# Nanobody substitutions against a putative pre-16S rRNA nuclease

A helix-borne glutamate, able to accept hydrogen bonds, marked the modelled binding site on the putative pre-16S rRNA nuclease from Actinoplanes. The site continued from that helix through a loop into a strand.

Target sequence: MSAWSRGRRLAVDVGKVRVGVAISDPDGILATPLVTVARDMGAAPDVVPRDIAELVRLVGEHEVVQIVVGLPVRLNGREGDAAIDIRAYAGRLEHAVGQVPIVLADERMSTVVATRRLAERGVRGKRQRAVVDQAAAVEILQSWLDAQRRQTR

Starting nanobody: QVQLQESGGGLVQAGGSLRLSCTVSGRSLDGNSVGWFRQAAGKGREFVAAMSWQLEVTYHTDSVKGRFTISKDSAKNTMYLQMNSLKPEDTAVYYCAHQRGGPRSMTPERVENWGQGTQVTVSS

The predicted pose of the binder on its target:
């Protein structure tokens, strides 16, 4: 119990142009979709990107105590270009949120990919793509929450 | 509870090198940062360098940039401070420190656990 504090967890599925966001209840039992945020690809180097600022706002609004970032790992243990981008994104987010811990969920991407593939069936348009992104974030968060409960009683 | 144990301090000539180690035990440091502070005689604890454990983002104070490098060996649960081109003003007790969250805002008030300290003395 002391290693696991009560409070909402927030997870992100960082894509190339969008970030899917999921959030938990304060007891860390259930992950639910929250929002999809467009990545700000044009921010000047000394300006906080709009997507990072929005995540910071959500962290404050929901009193988030921990952030989970999904991280793809290739079969040989090496990280491809997507993982490099995600680590850079996580670093920028860490800088912006300061004291809220960020953990990388080193997920076997086949589970997240399979979930995304199933959710993508019949998907058309911007609104439907946002739902797919949120579903991936929920899978990341739910899997992580379940693993944490197995480690704590 | 996180426990920190420093080693590697000692006496060294100006211009020399020294590597400090900090072995971490207790619980996972994912989502946490570890770092180094130093305290010269008659002064408060001064930030030197820090690293987020899992993300490996590093930050160094200006006076040590280019001379000191923070790193880790995850298999040994050990963080290092490689100190090159040492100067007499680097003389201090060096403390390993741990806090939740990222490394940029590490201050003595935010540190949750300290090591015992190891003396580094740089002679002229």
């Amino acid at each position: 119990m002391s290693a696991w504090s009560r409070g909402r967890r927030l997870a992100v599925d960082v894509g190339k142009v969008r970030v899917g966001v999921a959030i938990s209840d304060p007891d860390g039992i259930l992950a639910t979709p929250l929002v999809t945020v467009a990545r700000d690809m044009g921010a000047a180097p000394d300006v906080v990107p709009r997507d990072i600022a929005e995540l910071v706002r959500l962290v404050g609004e929901h009193e988030v105590v921990q952030i989970v970032v999904g991280l793809p790992v290739r079969l040989n243990g090496r990280e491809g270009d997507a993982a490099i981008d995600i680590r850079a994104y996580a670093g920028r987010l860490e800088h912006a949120v300061g004291q809220v811990p960020i953990v990388l969920a080193d997920e076997r991407m086949s589970t997240v990919v399979a979930t995304r593939r199933l959710a993508e069936r019949g998907v058309r348009g911007k609104r439907q793509r946002a739902v797919v992104d949120q579903a991936a974030a929920v899978e990341i968060l739910q899997s992580w929450l379940d693993a944490q409960r197995r480690q704590t009683r | 509870q996180v426990q920190l144990q420093e080693s590697g301090g000692g006496l060294v000539q100006a211009g020399g090198s020294l590597r400090l180690s900090c072995t971490v035990s207790g619980r996972s440091l994912d989502g946490n940062s570890v770092g180094w502070f130093r305290q010269a005689a008659g002064k408060g604890r001064e930030f030197v360098a820090a690293m987020s454990w899992q993300l490996e983002v590093t930050y160094h104070t200006d006076s040590v940039k280019g001379r000191f490098t923070i790193s880790k060996d995850s298999a040994k649960n050990t963080m290092y401070l490689q100190m090159n081109s040492l100067k007499p003003e680097d003389t201090a007790v060096y403390y390993c420190a741990h806090q939740r969250g990222g490394p940029r805002s590490m201050t003595p008030e935010r540190v949750e656990n300290w090591g015992q300290g190891t003396q580094v003395t740089v002679s002229s």

All structures and outcomes were computed, and none was tested experimentally. Numbering is sequential along each chain rather than by an antibody scheme, and residues are the binder's unless marked as the target's.

Initially, CDR2 met the target's helix and strand, with S52 hydrogen-bonded to that glutamate, target E94. CDR3 lay against target H95, G98 and Q99. Each step modified the incumbent, the best design so far.

## Step 1: Q54->F, R100->N, S105->Q

Q54 packed against target L104 and hydrogen-bonded to its backbone. R100 grazed target Q99 and P101, and S105 had no lasting contact. Against the incumbent, predicted binding was far worse. No reliable pose emerged, perhaps partly because phenylalanine cannot make glutamine's side-chain hydrogen bond.

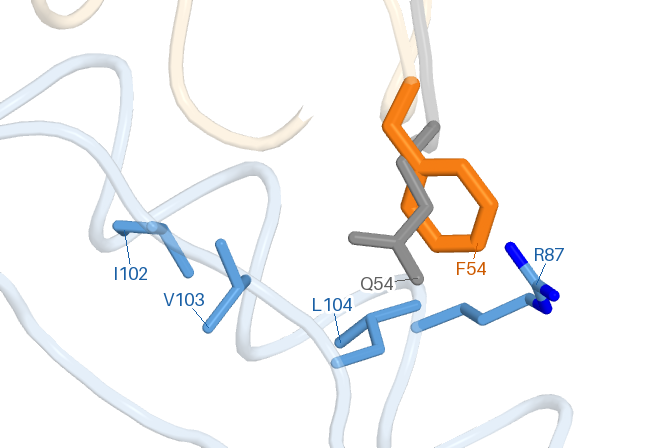
Q54->F near target R87, V103 and L104, with the old side chain gray, the new one orange and target residues blue. In every panel, a dashed line is a polar contact in that particular model; the description keeps to bonds found in a majority of the models.

## Step 2: G102->N, R104->L, R110->N

G102 shared a backbone hydrogen bond with target G98, R104 rested on target H95, and R110 hydrogen-bonded to target Q99. Here the substitutions sharply lowered predicted binding. The binder could not be placed confidently, and their individual effects were inseparable.

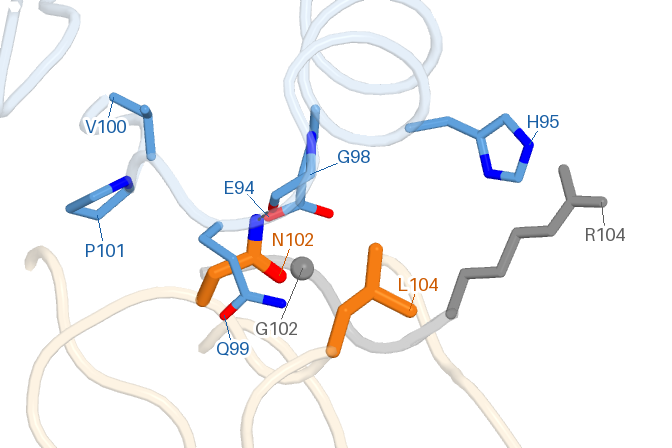
G102->N and R104->L near target H95, G98 and Q99.

## Step 3: P103->L

Leucine replaced a proline that only brushed target E94. The predicted outcome was a steep decline, without a dependable pose. The bulkier side chain may have disturbed this turn of CDR3.

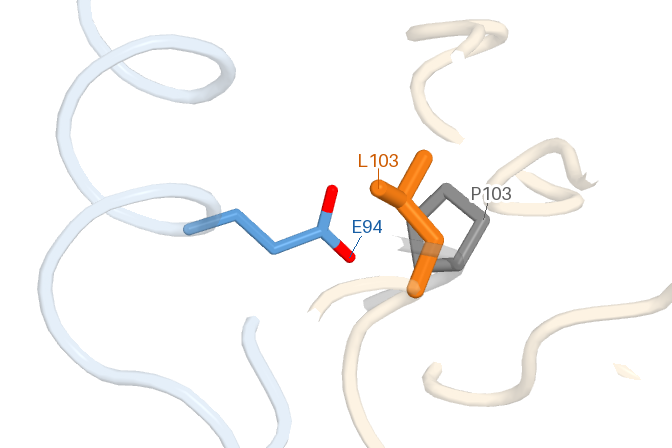
P103->L beside target E94.

## Step 4: L55->R, R100->H, R104->H

L55 nestled against target A90, E94 and L104, while R100 skimmed the target loop and R104 met target H95. Next to the incumbent, this variant was predicted to bind far worse. Its placement was uncertain; a charged arginine plausibly suited leucine's largely nonpolar patch poorly.

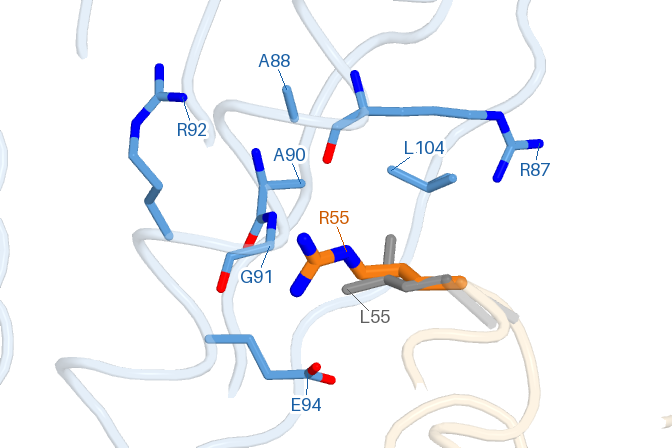
L55->R overlaid on the earlier pose, near target A90, E94 and L104.

## Step 5: Q54->T, G102->N, R104->H

The original residues engaged target L104, G98 and H95, respectively. In the model, replacing them appeared to compromise binding severely. No clear pose remained, possibly because both CDR2 and CDR3 contacts were disturbed.

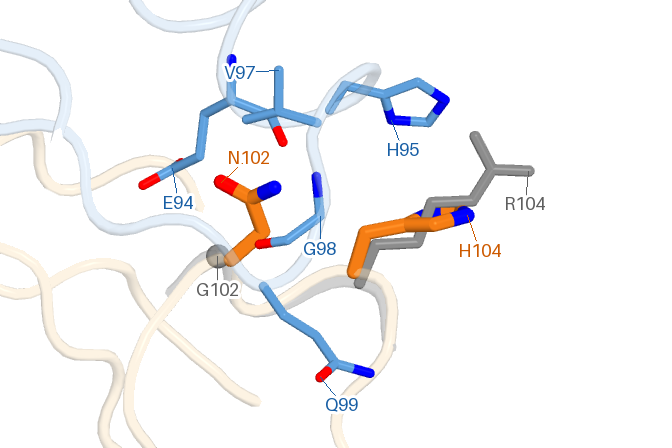
G102->N and R104->H overlaid on the earlier pose, near target H95 and G98.

## Step 6: G101->N

G101 lay lightly along the target loop from G98 to P101. The prediction flagged a possible large affinity loss and gave no trustworthy pose. This position may need glycine's small size or backbone freedom.

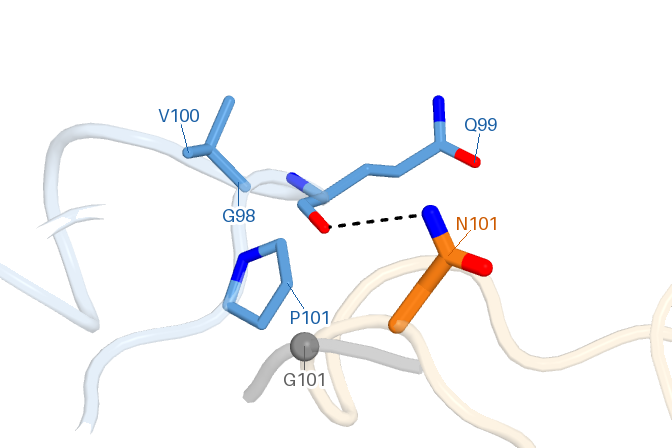
G101->N beside target G98 through P101.

## Step 7: G102->E, R104->S, R110->G

The replaced residues contacted target G98, H95 and Q99, respectively. Against the incumbent, computed binding was about equivalent, and the variant was not retained.

E102 kept the backbone bond to target G98 and packed against target E94, H95 and G98, while R100 gained packing on target P101. S104 only grazed target H95, and G110 made no stable contact. Gains may have offset losses.

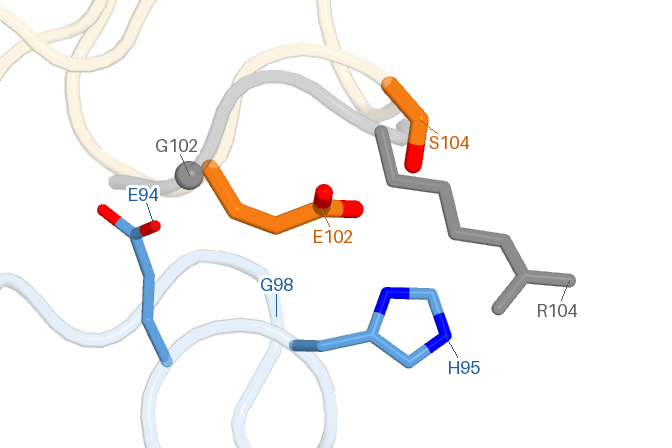
G102->E and R104->S near target E94, H95 and G98.

## Step 8: G31->A, R104->G, S105->A

G31 in CDR1 skimmed target P101 through V103, R104 leaned on target H95, and S105 lacked a steady partner. Here the substitutions greatly lowered expected binding, leaving the pose unresolved. Crowding at position 31 or lost packing at 104 could have contributed.

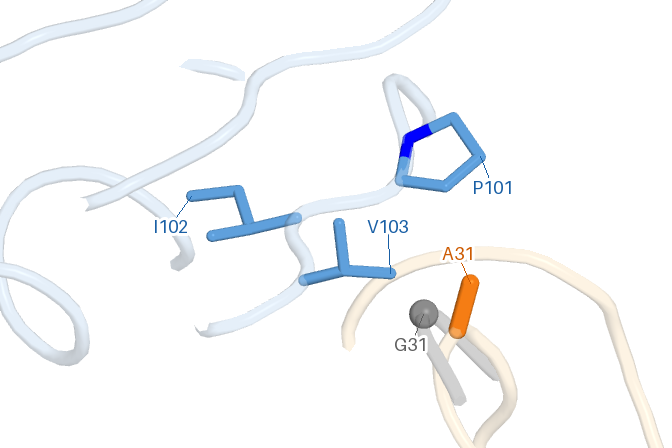
G31->A beside target P101, I102 and V103.

## Step 9: D30->Y, V57->I, R100->N

These substitutions altered faint contacts: D30 with target V103, V57 with target G91 and E94, and R100 with the target loop. The modelled outcome was a large decline. No convincing pose formed, and such light contacts did not explain the loss.

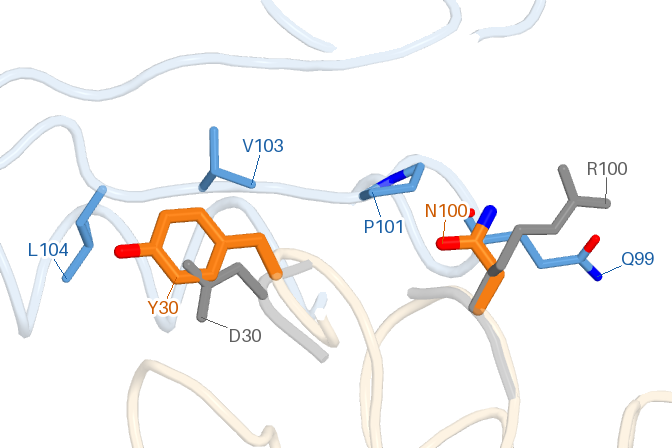
D30->Y and R100->N overlaid on the earlier pose, near target Q99, P101 and V103.

## Step 10: T107->S

Serine removed a methyl group from a CDR3 position with no sustained target contact. Next to the incumbent, the variant was predicted to bind better, and it replaced the starting design. S107 made no steady contact either, so any effect was presumably indirect, perhaps through loop shape.

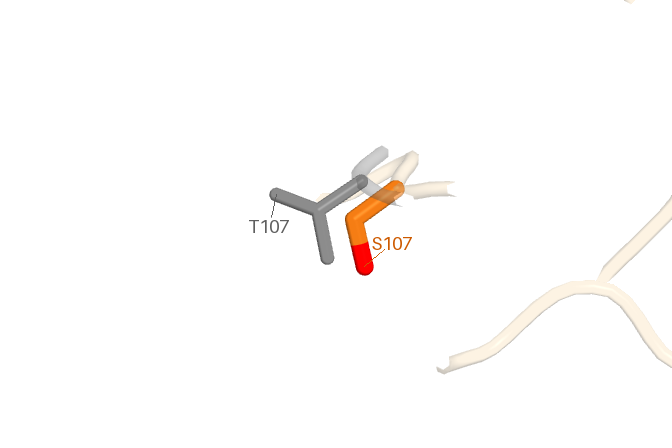
T107->S, with no target residue close enough to draw.

## Step 11: D30->Y, G102->L, P103->Q

D30 and P103 brushed target V103 and E94, respectively, and G102 bonded to the backbone of target G98. The substitutions appeared to compromise modelled binding badly. The pose was indeterminate; two larger neighbouring side chains may have displaced the CDR3 backbone.

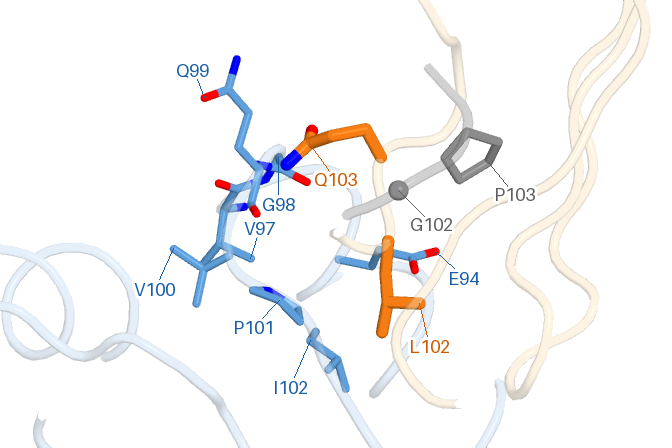
G102->L and P103->Q overlaid on the earlier pose, near target E94 and G98.

## Step 12: R104->Y, S105->N, E112->D

In the incumbent, R104 both packed against and hydrogen-bonded to target H95. S105 grazed target G98 and Q99, and E112 had no stable contact. The prediction flagged a possible affinity gain, and all three substitutions were carried forward.

Y104 packed against target H95, while N105 and D112 had no steady partners. Elsewhere, Y59 gained a hydrogen bond to target H95, and P103 settled against target E94. An aromatic ring may suit the histidine, although tyrosine's contribution was not isolated.

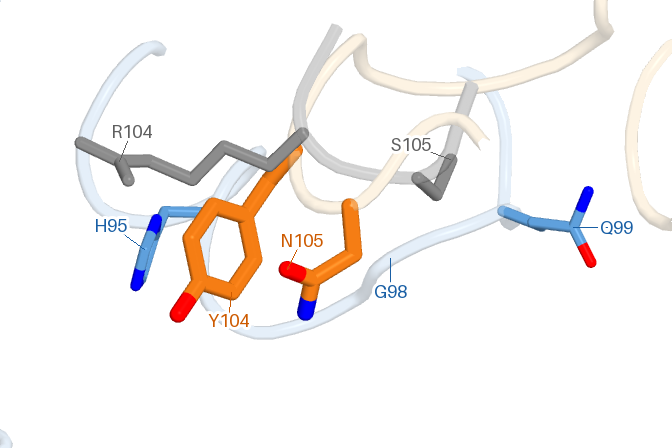
R104->Y and S105->N near target H95, G98 and Q99.

## Step 13: D30->N, G31->V, S52->D

D30 and G31 lightly touched the target strand, and S52 hydrogen-bonded to target E94. Against the incumbent, predicted binding was far worse.

The binder adopted a different pose. N30 bonded to the backbone of target I102, V31 packed against target A90, E94, I102 and L104, and D52 formed a salt bridge with target R87. Repulsion between D52 and target E94 may have encouraged the shift, which the new contacts apparently could not offset.

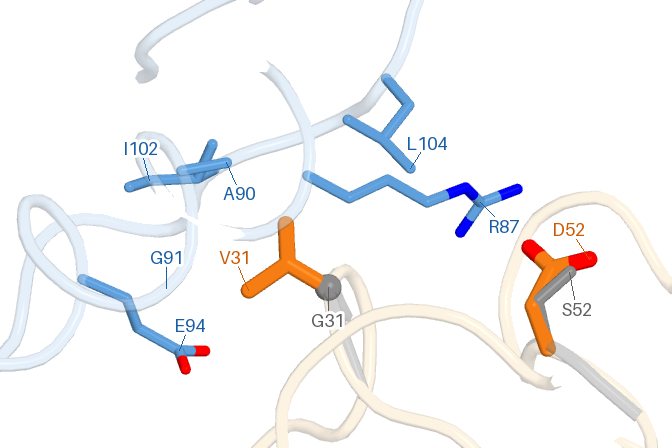
G31->V and S52->D near target R87, E94 and L104, with the old binder overlaid on the new pose.

## Step 14: G31->S, S52->P, Y59->F

G31 bordered the target strand, while S52 and Y59 hydrogen-bonded to target E94 and H95, respectively. Here the substitutions sharply lowered computed binding, with no credible pose. Removing both bonding hydroxyl groups was a plausible cause.

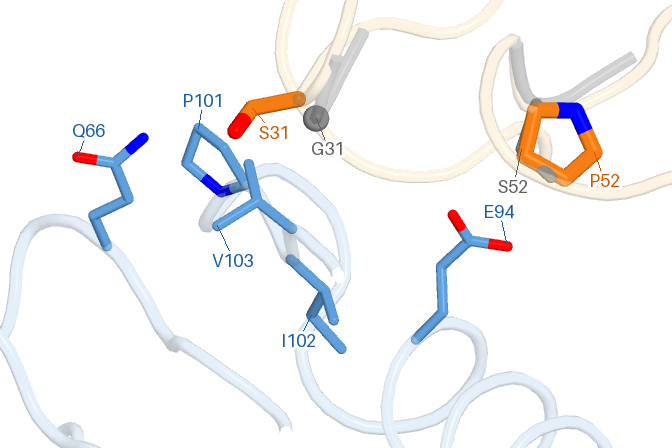
G31->S and S52->P overlaid on the earlier pose, near target E94 and P101 through V103.

## Step 15: L55->N, R100->S, G102->D

L55 sat against target A90, E94 and L104, R100 brushed target Q99, and G102 bonded to target G98. The predicted outcome of replacing them was a steep decline. No pose was secure; as in step 4, a polar residue at position 55 may have sacrificed hydrophobic packing.

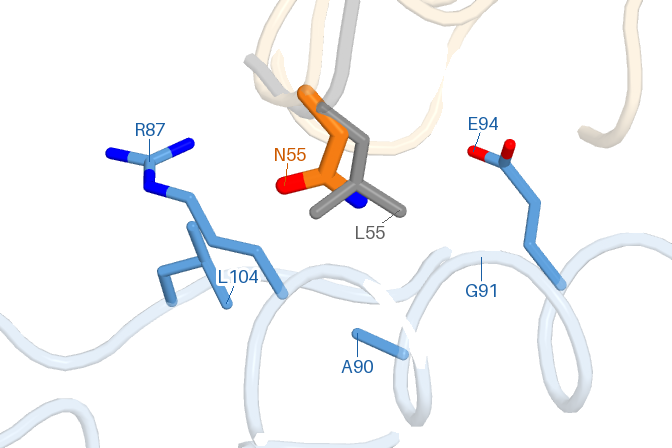
L55->N overlaid on the earlier pose, near target A90, E94 and L104.

## Step 16: R100->N, G101->Y, G102->A

R100 and G101 skimmed the target loop, where G102 made its backbone bond. Next to the incumbent, this variant was expected to bind far worse. It lacked a reliable pose, consistent with the apparent need for G101 in step 6.

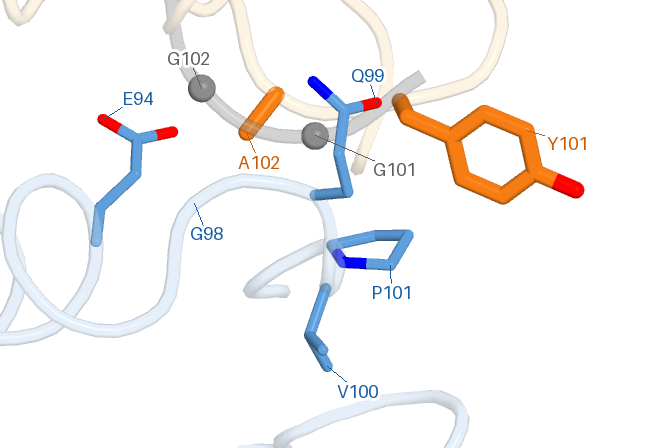
G101->Y and G102->A near target E94 and G98 through P101.

## Step 17: Q99->A, P103->A, M106->W

Binder Q99 grazed target Q99, P103 packed against target E94, and M106 had no lasting contact. The substitutions appeared to boost predicted binding, and the variant became the incumbent. None of the new residues touched the target steadily, so their contacts left the gain unexplained.

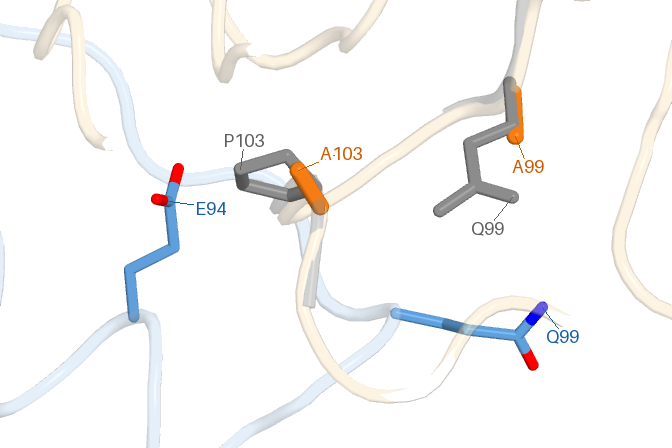
P103->A and Q99->A near target E94 and Q99.

## Step 18: Q54->Y, G101->Y, Y104->N

Q54 hydrogen-bonded to target R87 and L104, G101 lightly touched target E94 and the adjoining loop, and Y104 rested on target H95. The prediction flagged a possible large affinity loss, with no settled pose. Crowding at position 101 and disrupted contacts at 54 and 104 were all plausible causes.

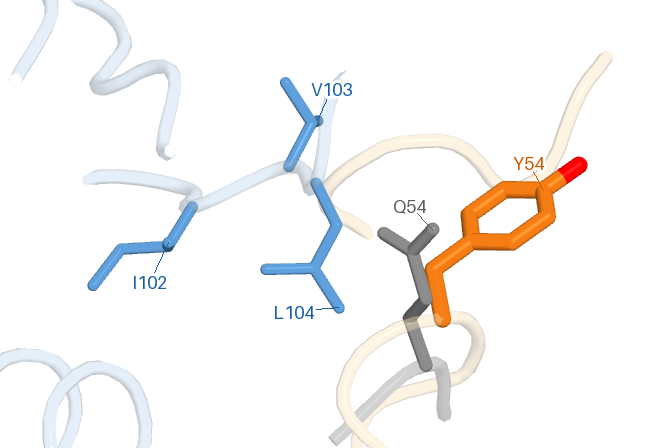
Q54->Y beside target I102, V103 and L104.

## Final design and target preferences

The best design came from step 17 and carried Q99->A, P103->A, R104->Y, S105->N, M106->W, T107->S and E112->D, all in CDR3. It was predicted to bind far better than the start, with moderate confidence in its interface.

Final sequence: QVQLQESGGGLVQAGGSLRLSCTVSGRSLDGNSVGWFRQAAGKGREFVAAMSWQLEVTYHTDSVKGRFTISKDSAKNTMYLQMNSLKPEDTAVYYCAHARGGAYNWSPERVDNWGQGTQVTVSS

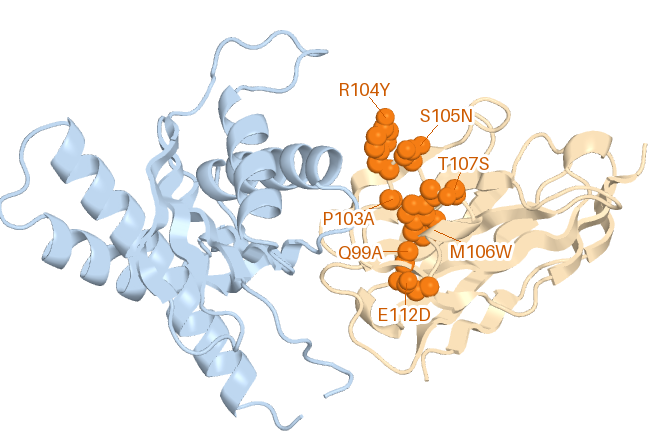
The final complex, with the target pale blue, the binder pale orange and side chains differing from the start as orange spheres.

The predictions favored preserving CDR2: a small hydroxyl at S52 for target E94, an amide at Q54 for the backbone of target L104, and hydrophobic L55 against target A90, E94 and L104. The Q54 backbone also bonded to target R87. Target H95 was served by the Y59 hydroxyl and by packing from Y104. Along the target loop, G102 supplied a backbone bond to target G98, which glutamate also maintained in one combination, and R110 packed against target Q99.

The predictions disfavored enlarging G101 or placing leucine at 103. Combined substitutions argued less directly against polar residues at 55 and against replacing G31, S52 or Q54. The favored approach kept these anchors and varied the surrounding CDR3, including positions without direct target contact.